Client: The target is a putative Se/S carrier protein-like domain-containing protein from Clostridia, possibly just one domain of it.

Target sequence: MLDKEFYVLAFDSTHYAINTEKKLKEHLKIETIPTPREISTSCGLSIKFGVELLDKVMELVKEDLNNMKLYRIVREGIKKNVYPMSI

Starting nanobody: QVQLQESGGGLVQAGGSLRLSCAASGRTFGINAMGWFRQAPGKEREFVAAINIVVGKPKYVDSVKGRFTISRDNSKNTVYLEMNSLKPEDTAVYYCGAVDSGSYYLTRPSDADYWGQGTQVTVSS

Backbone model:
């Protein structure tokens, strides 16, 4: 069953992706995924997390925001909508 | 397709406190910032406070710094304005505004993509 709504942190460097995963995984349930095709970054690894975790994730990564981009993904039927979020 | 509903206004004595709420509903997925503006009789709508919904970073007009606190609860799609040490000069209709995706600047009335209907705050001396 596909999640209907979630966030994705995307990175331009595997270094940032791996370091962010390590930090978040210690505290939160997150998932490392291949970067969705709709998101244009040079790193193929992204971090998916549930919408209920947004505030906790953003607090943990607040000192590294310049190294990442955030997207909200919403599935409505067969459509997949990607919303860039300003951080 | 986004609706904003303010609540929490009223009459309060100078030095008192009020807490305003603004609940967003509809297709809120792309909302990046929400905030408060106010309009006194005969004046233009002016910026009070705004918050980046994602990171929680607030901004305030200088006249309310230290007295007002903006916050958000993303699980309820709601922002709050805690107003303390209220002055008669704070008397106005307070409007909630929101900015759609692609921007989080919300410091001028022209920045907002959506507005609420407003809630009256009256501070008596």
């Amino acid at each position: 069953m596909l999640d209907k709504e979630f966030y994705v942190l995307a990175f331009d460097s595997t270094h940032y992706a791996i370091n962010t995963e390590k930090k978040l995984k210690e505290h939160l349930k997150i998932e490392t995924i291949p970067t969705p095709r709709e998101i244009s970054t040079s790193c193929g690894l992204s971090i998916k997390f549930g919408v209920e975790l947004l505030d906790k994730v953003m607090e943990l990564v607040k000192e590294d925001l310049n190294n990442m981009k955030l997207y909200r993904i919403v599935r409505e039927g067969i459509k997949k909508n990607v919303y860039p979020m300003s951080i | 397709q986004v609706q904003l509903q303010e609540s929490g206004g009223g009459l309060v004595q100078a030095g008192g406190s009020l807490r305003l709420s603004c609940a967003a509903s509809g297709r809120t997925f792309g909302i990046n910032a929400m905030g408060w503006f106010r309009q006194a009789p005969g004046k233009e709508r002016e910026f009070v406070a705004a918050i980046n919904i994602v990171v929680g970073k607030p901004k305030y007009v200088d006249s309310v710094k230290g007295r007002f606190t903006i916050s958000r609860d993303n699980s309820k799609n709601t922002v709050y304005l805690e107003m303390n040490s209220l002055k008669p000069e704070d008397t106005a209709v307070y409007y909630c505004g929101a900015v759609d995706s692609g921007s989080y600047y919300l410091t001028r009335p022209s920045d907002a993509d959506y507005w609420g209907q407003g809630t009256q705050v009256t501070v008596s001396s």

Where do they meet?

Consultant: Mainly along the target's Tyr83 to Ile87 stretch, neighbouring strands, and a helix bearing Asp55 and Met58. Numbering is sequential along each chain, with no antibody scheme. Both structures and binding outcomes here are computed, not measured. Each mutant is compared with the template, the best design so far.

Client: Is binding gained or reduced with binder swaps Phe29 to Gly and Ala33 to Asp?

Consultant: Gained, by prediction, making this the template. In CDR1, Phe29 rests against target Glu5, Arg72, Val74 and Tyr83, which glycine only skims. Position 33 has no lasting contact either way. Binder Asn32 gains packing against target Ser86, while binder Arg27 loses its hydrogen bond to target Tyr83. These contacts don't readily explain the gain.

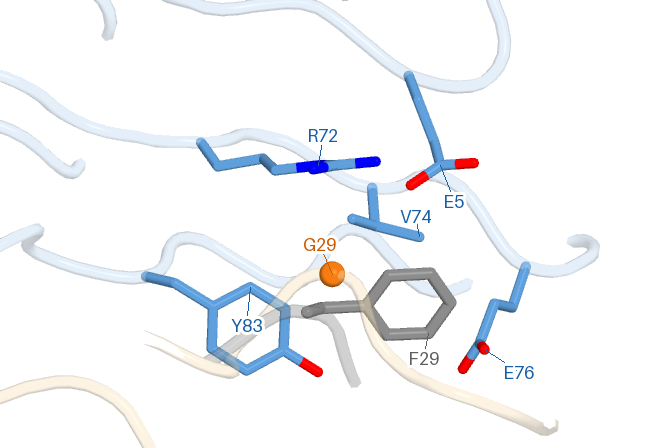
Phe29 to Gly near target Arg72, Val74 and Tyr83, with the old side chain gray, the new orange and target residues blue. The close-ups each come from a single predicted structure, whose polar contacts are dashed; the description keeps to bonds found in a majority of the models.

Client: Is binding lower or higher after Arg27 to Tyr and Gly30 to Ser?

Consultant: Far lower, as modelled, with no reliable pose. Tyrosine cannot keep Arg27's salt bridge to target Glu76, and serine may restrict CDR1 where Gly30 grazes target Tyr83. Either could contribute.

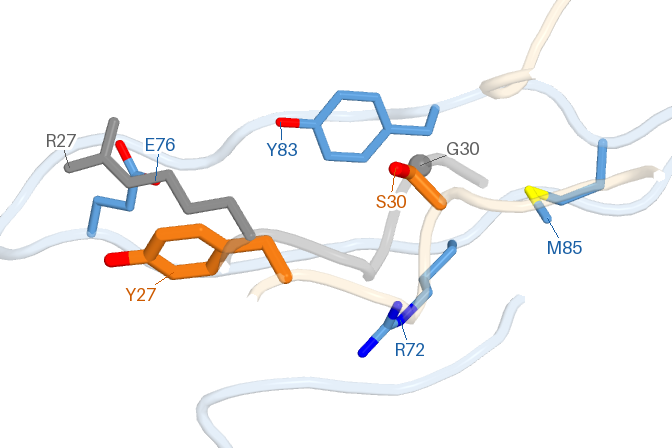
Arg27 to Tyr and Gly30 to Ser, near target Glu76 and Tyr83.

Client: How would binding shift with Arg27 to Tyr and Gly29 to Leu?

Consultant: It is predicted to weaken. Tyr27 loses the bridge to target Glu76 and finds no stable replacement. Leu29 only brushes target Glu5 and Arg72, so its added hydrophobic surface seems to offer little.

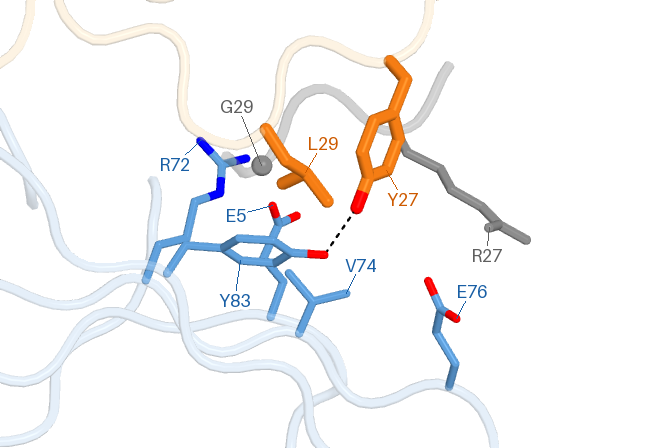
Arg27 to Tyr and Gly29 to Leu, near target Glu5, Arg72 and Glu76.

Client: Do Gly29 to Phe and Val55 to Leu tend to improve or spoil binding?

Consultant: Neither, the predictions suggest, so the template stays. Phe29 regains its packing, and Arg27 its bond to target Tyr83. In CDR2, the longer Leu55 reaches target Met58 and Leu65 besides Ile87, and binder Val54 adds contacts too. Binder Asn74 loses its hydrogen bond to target Asp55, perhaps offsetting these gains.

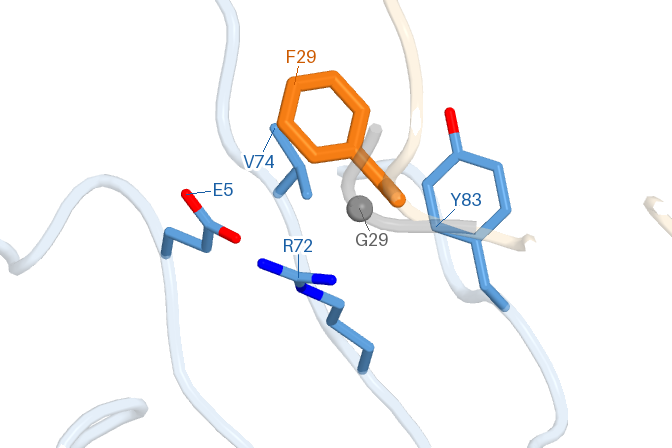
Gly29 to Phe, near target Glu5, Arg72, Val74 and Tyr83.

Client: Would a mutant with Asn32 to Ser and Asn52 to Asp bind better or worse?

Consultant: Much worse than the template, by prediction, and its placement is uncertain. Both asparagines hydrogen-bond to the backbone of target Ser86. Serine may be too short, while aspartate replaces an amide donor with negative charge.

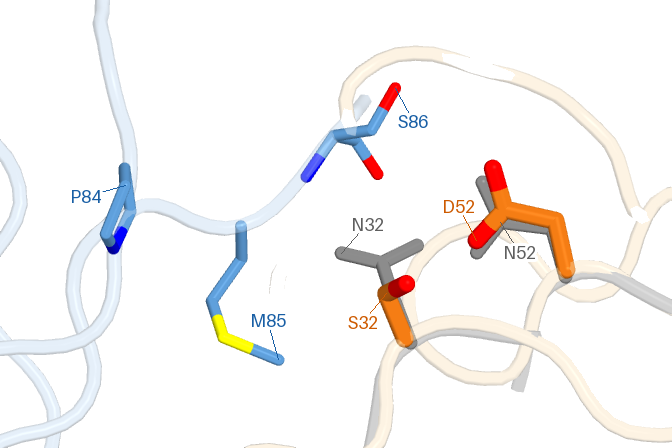
Asn32 to Ser and Asn52 to Asp, laid onto the template's pose near target Ser86.

Client: Are Asn32 to Arg and Tyr105 to Phe likely to hurt?

Consultant: Yes, predicted binding falls sharply, leaving no trustworthy pose. Arginine may be too long for Asn32's place against target Met85 and Ser86. Binder Tyr105 only grazes that serine, but losing its hydroxyl could also matter.

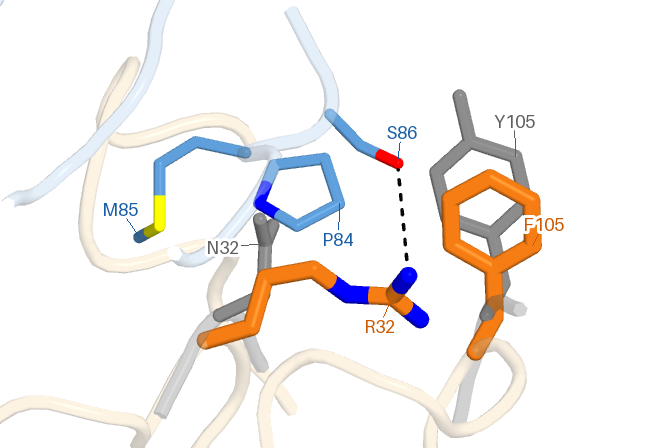
Asn32 to Arg and Tyr105 to Phe, near target Met85 and Ser86.

Client: Is binding gained or reduced with Gly29 to Tyr and Ser101 to Pro?

Consultant: Neither; computed binding is about unchanged, and the template stays. Tyr29 lies against target Arg72, Val74 and Tyr83. In CDR3, proline keeps Ser101's contact with target Tyr83 but loses its hydrogen bond to the target's Pro84 backbone. The effects may cancel.

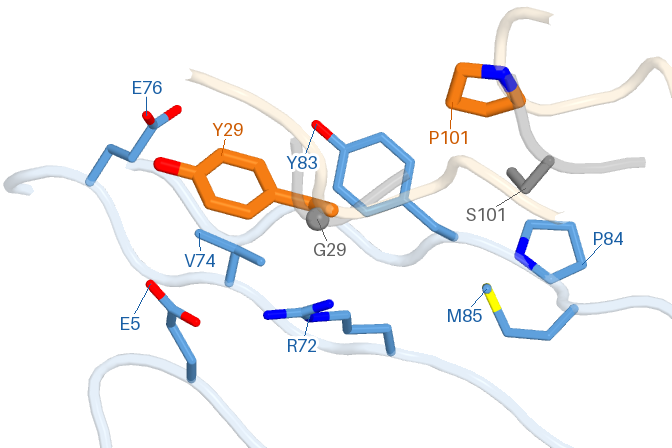
Gly29 to Tyr and Ser101 to Pro, near target Arg72, Tyr83 and Pro84.

Client: Is binding lower or higher after Arg27 to His and Ser101 to Lys?

Consultant: Much lower in the prediction, with no dependable arrangement. Histidine, shorter and mostly neutral, is a poor substitute in the bridge to target Glu76. Lysine brings length and charge where serine fits against target Tyr83 and Pro84.

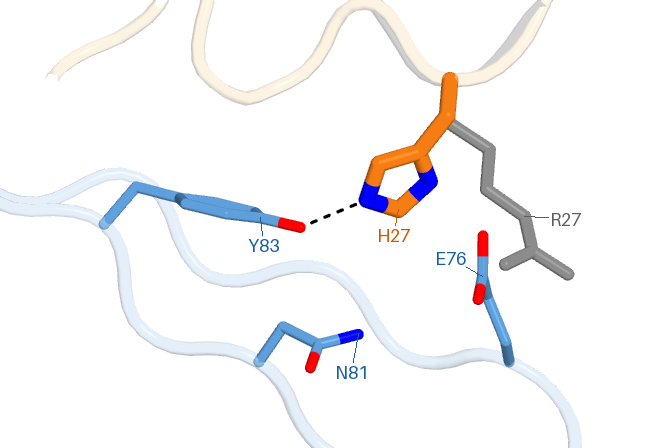
Arg27 to His, near target Glu76, Asn81 and Tyr83.

Client: How would binding shift with Gly30 to Val and Val54 to Phe?

Consultant: It is expected to weaken greatly, and no clear pose emerges. Val54 nestles against target Met58 and Met85, where a ring may not fit. Branched valine could also strain the loop at binder position 30.

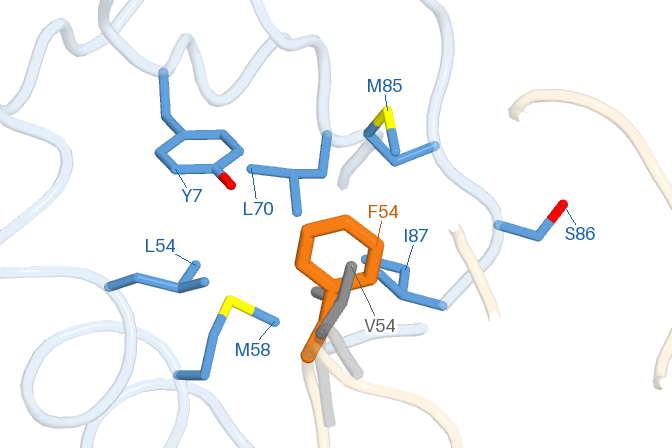
Val54 to Phe, near target Met58, Met85 and Ile87.

Client: Do Ile31 to Thr and Ser101 to Ala improve or spoil binding?

Consultant: They spoil predicted binding badly, leaving the pose unresolved. Alanine lacks the hydroxyl that bonds to target Pro84. Ile31 hardly meets target Met85, but smaller, polar threonine might alter CDR1's shape.

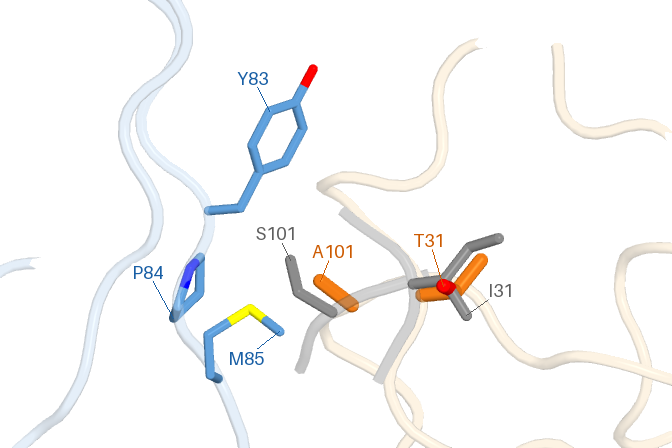
Ile31 to Thr and Ser101 to Ala, near target Tyr83, Pro84 and Met85.

Client: Would Gly102 to Pro with Asp113 to Ser bind better or worse?

Consultant: Better, as modelled, and both swaps join the template. Position 102 brushes target Pro84 before and after, while 113 has no persistent contact. Proline might stiffen CDR3 in a useful shape, but the contacts offer no explanation.

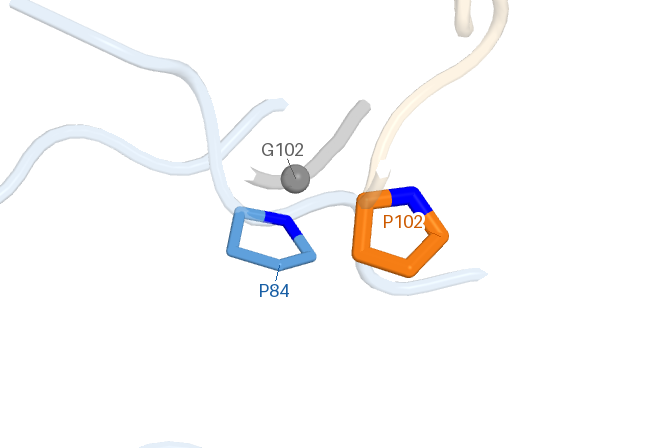
Gly102 to Pro, near target Pro84.

Client: Are Gly29 to Val and Ile53 to Val likely to hurt?

Consultant: Yes, severely, by prediction. Val29 gains packing against target Arg72, Val74 and Tyr83, and binder Arg27 and Asn52 gain hydrogen bonds. Position 53 loses only a faint touch on target Leu54, so the contacts leave this drop unexplained.

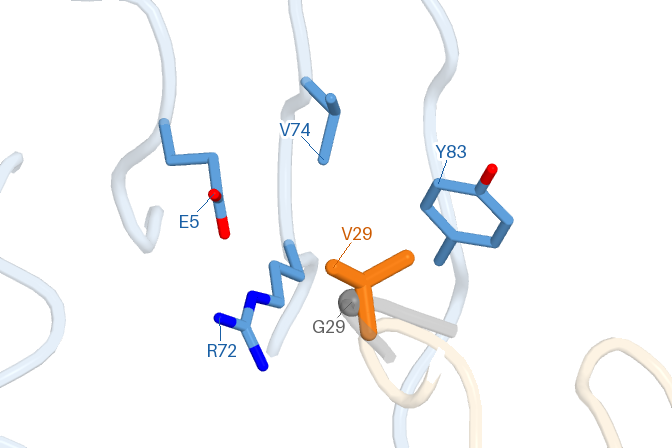
Gly29 to Val, near target Arg72, Val74 and Tyr83.

Client: Is binding gained or reduced with Gly30 to Asp and Tyr104 to Leu?

Consultant: Greatly reduced, as computed, with no convincing pose. Tyr104 hydrogen-bonds to the target's Pro84 backbone and covers its Met85 and Ser86; leucine has neither hydroxyl nor ring. Aspartate also adds charge where glycine skims target Tyr83 and Met85.

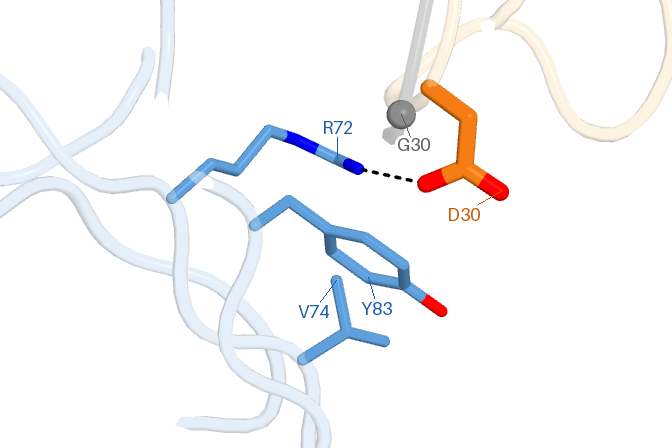
Gly30 to Asp, near target Arg72, Val74 and Tyr83.

Client: Is binding lower or higher after Ser101 to Phe and Pro109 to Ala?

Consultant: Higher, by prediction, so this becomes the template. Phe101 gives up serine's hydrogen bond but lies against both target Tyr83 and Pro84, rings that plausibly suit an aromatic partner. Binder Tyr105 gains a hydrogen bond to target Ser86. The binder's Asn74 backbone gains one to target Asp55, though binder Asp73 brings a like charge close. Position 109 makes no steady contact but could act indirectly.

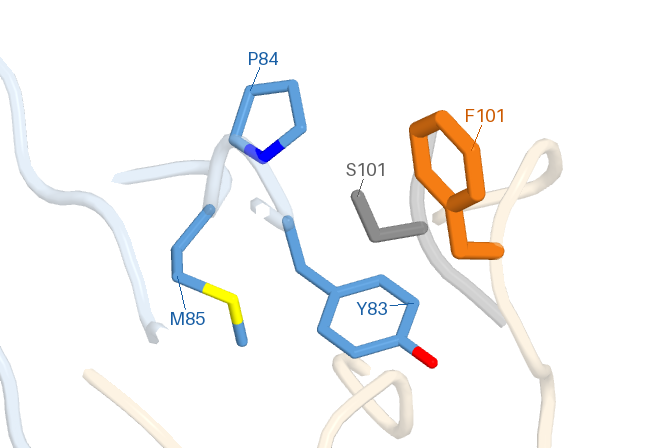
Ser101 to Phe, near target Tyr83, Pro84 and Met85.

Client: How would binding shift with Thr28 to Leu and Ile31 to Ala?

Consultant: It is predicted to weaken sharply, and the binder repositions. Position 28 loses its light touch on target Arg72, and 31 grazes target Leu54 instead of Met85. Isoleucine's bulk may support the loop, though neither swap is isolated.

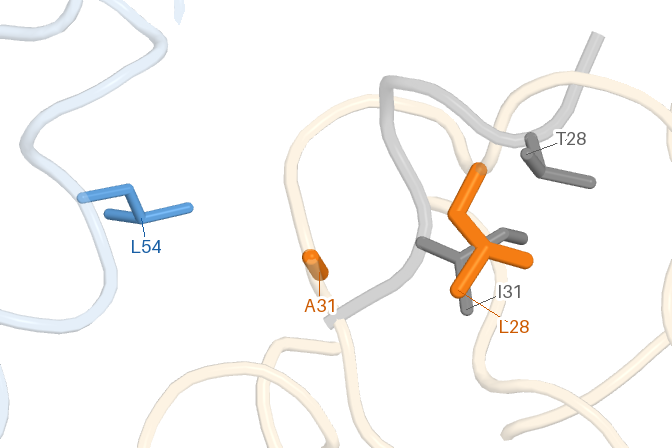
Thr28 to Leu and Ile31 to Ala near target Leu54, with the old binder laid onto the new pose.

Client: Do Arg27 to Ala and Tyr105 to Gln improve or spoil binding?

Consultant: Seemingly neither, as modelled, and the template stays. Ala27 loses the salt bridge to target Glu76, and Gln105 loses tyrosine's bond and packing with target Ser86. Both interactions look dispensable here, so a lost bridge alone may not explain the earlier Arg27 mutants.

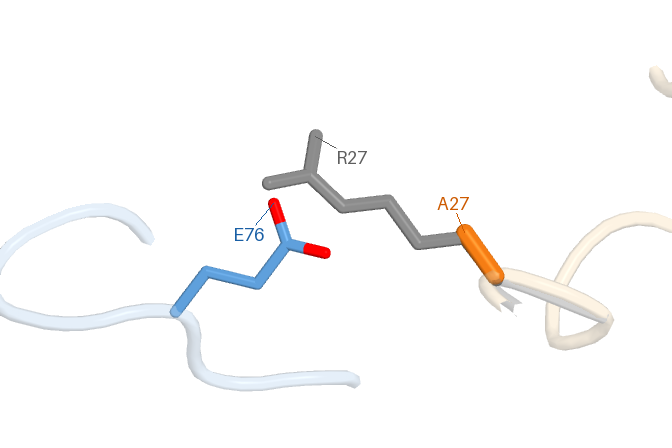
Arg27 to Ala, near target Glu76.

Client: Would Asn52 to Asp with Tyr105 to Phe bind better or worse?

Consultant: Far worse, by prediction, without a credible pose. Both swaps remove groups that hydrogen-bond to target Ser86. Since the previous mutant tolerates losing Tyr105, suspicion falls on Asp52, whose charge may sit badly against the target's backbone.

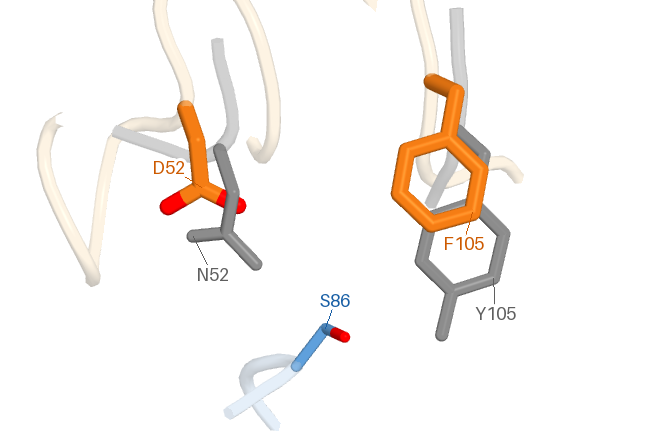
Asn52 to Asp and Tyr105 to Phe, near target Ser86.

Client: Which design is best overall?

Consultant: The template carrying Phe29 to Gly, Ala33 to Asp, Ser101 to Phe, Gly102 to Pro, Pro109 to Ala and Asp113 to Ser. Its predicted binding is far better than the start's, with a confidently modelled interface.

Final sequence: QVQLQESGGGLVQAGGSLRLSCAASGRTGGINDMGWFRQAPGKEREFVAAINIVVGKPKYVDSVKGRFTISRDNSKNTVYLEMNSLKPEDTAVYYCGAVDFPSYYLTRASDASYWGQGTQVTVSS

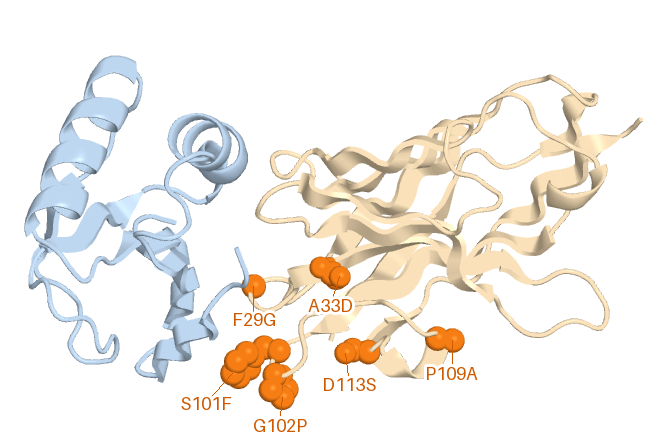
The final complex, with the target pale blue, the binder pale orange and side chains changed from the start as orange spheres.

Client: What does this target want from a binder?

Consultant: The predictions favor hydrogen bonds to its backbone, surrounded by packing. Binder Asn32 and Asn52 offer neutral amides to target Ser86, while aromatic Phe101 and Tyr104 cover the target's Tyr83 to Ser86 stretch. Aliphatic side chains at binder 54 and 55 suit target Met58, Met85 and Ile87. The binder's framework Arg72 and Asn74 supply positive charge and hydrogen bonds for target Asp55.

They also favor leaving binder Gly30 and Ile31 alone, and avoiding charge at 32 or 52, rings at 27 or 54, and leucine at 104. Extra packing at binder 29 brings no evident benefit. Because every mutant pairs two swaps, these preferences for single positions remain inferences.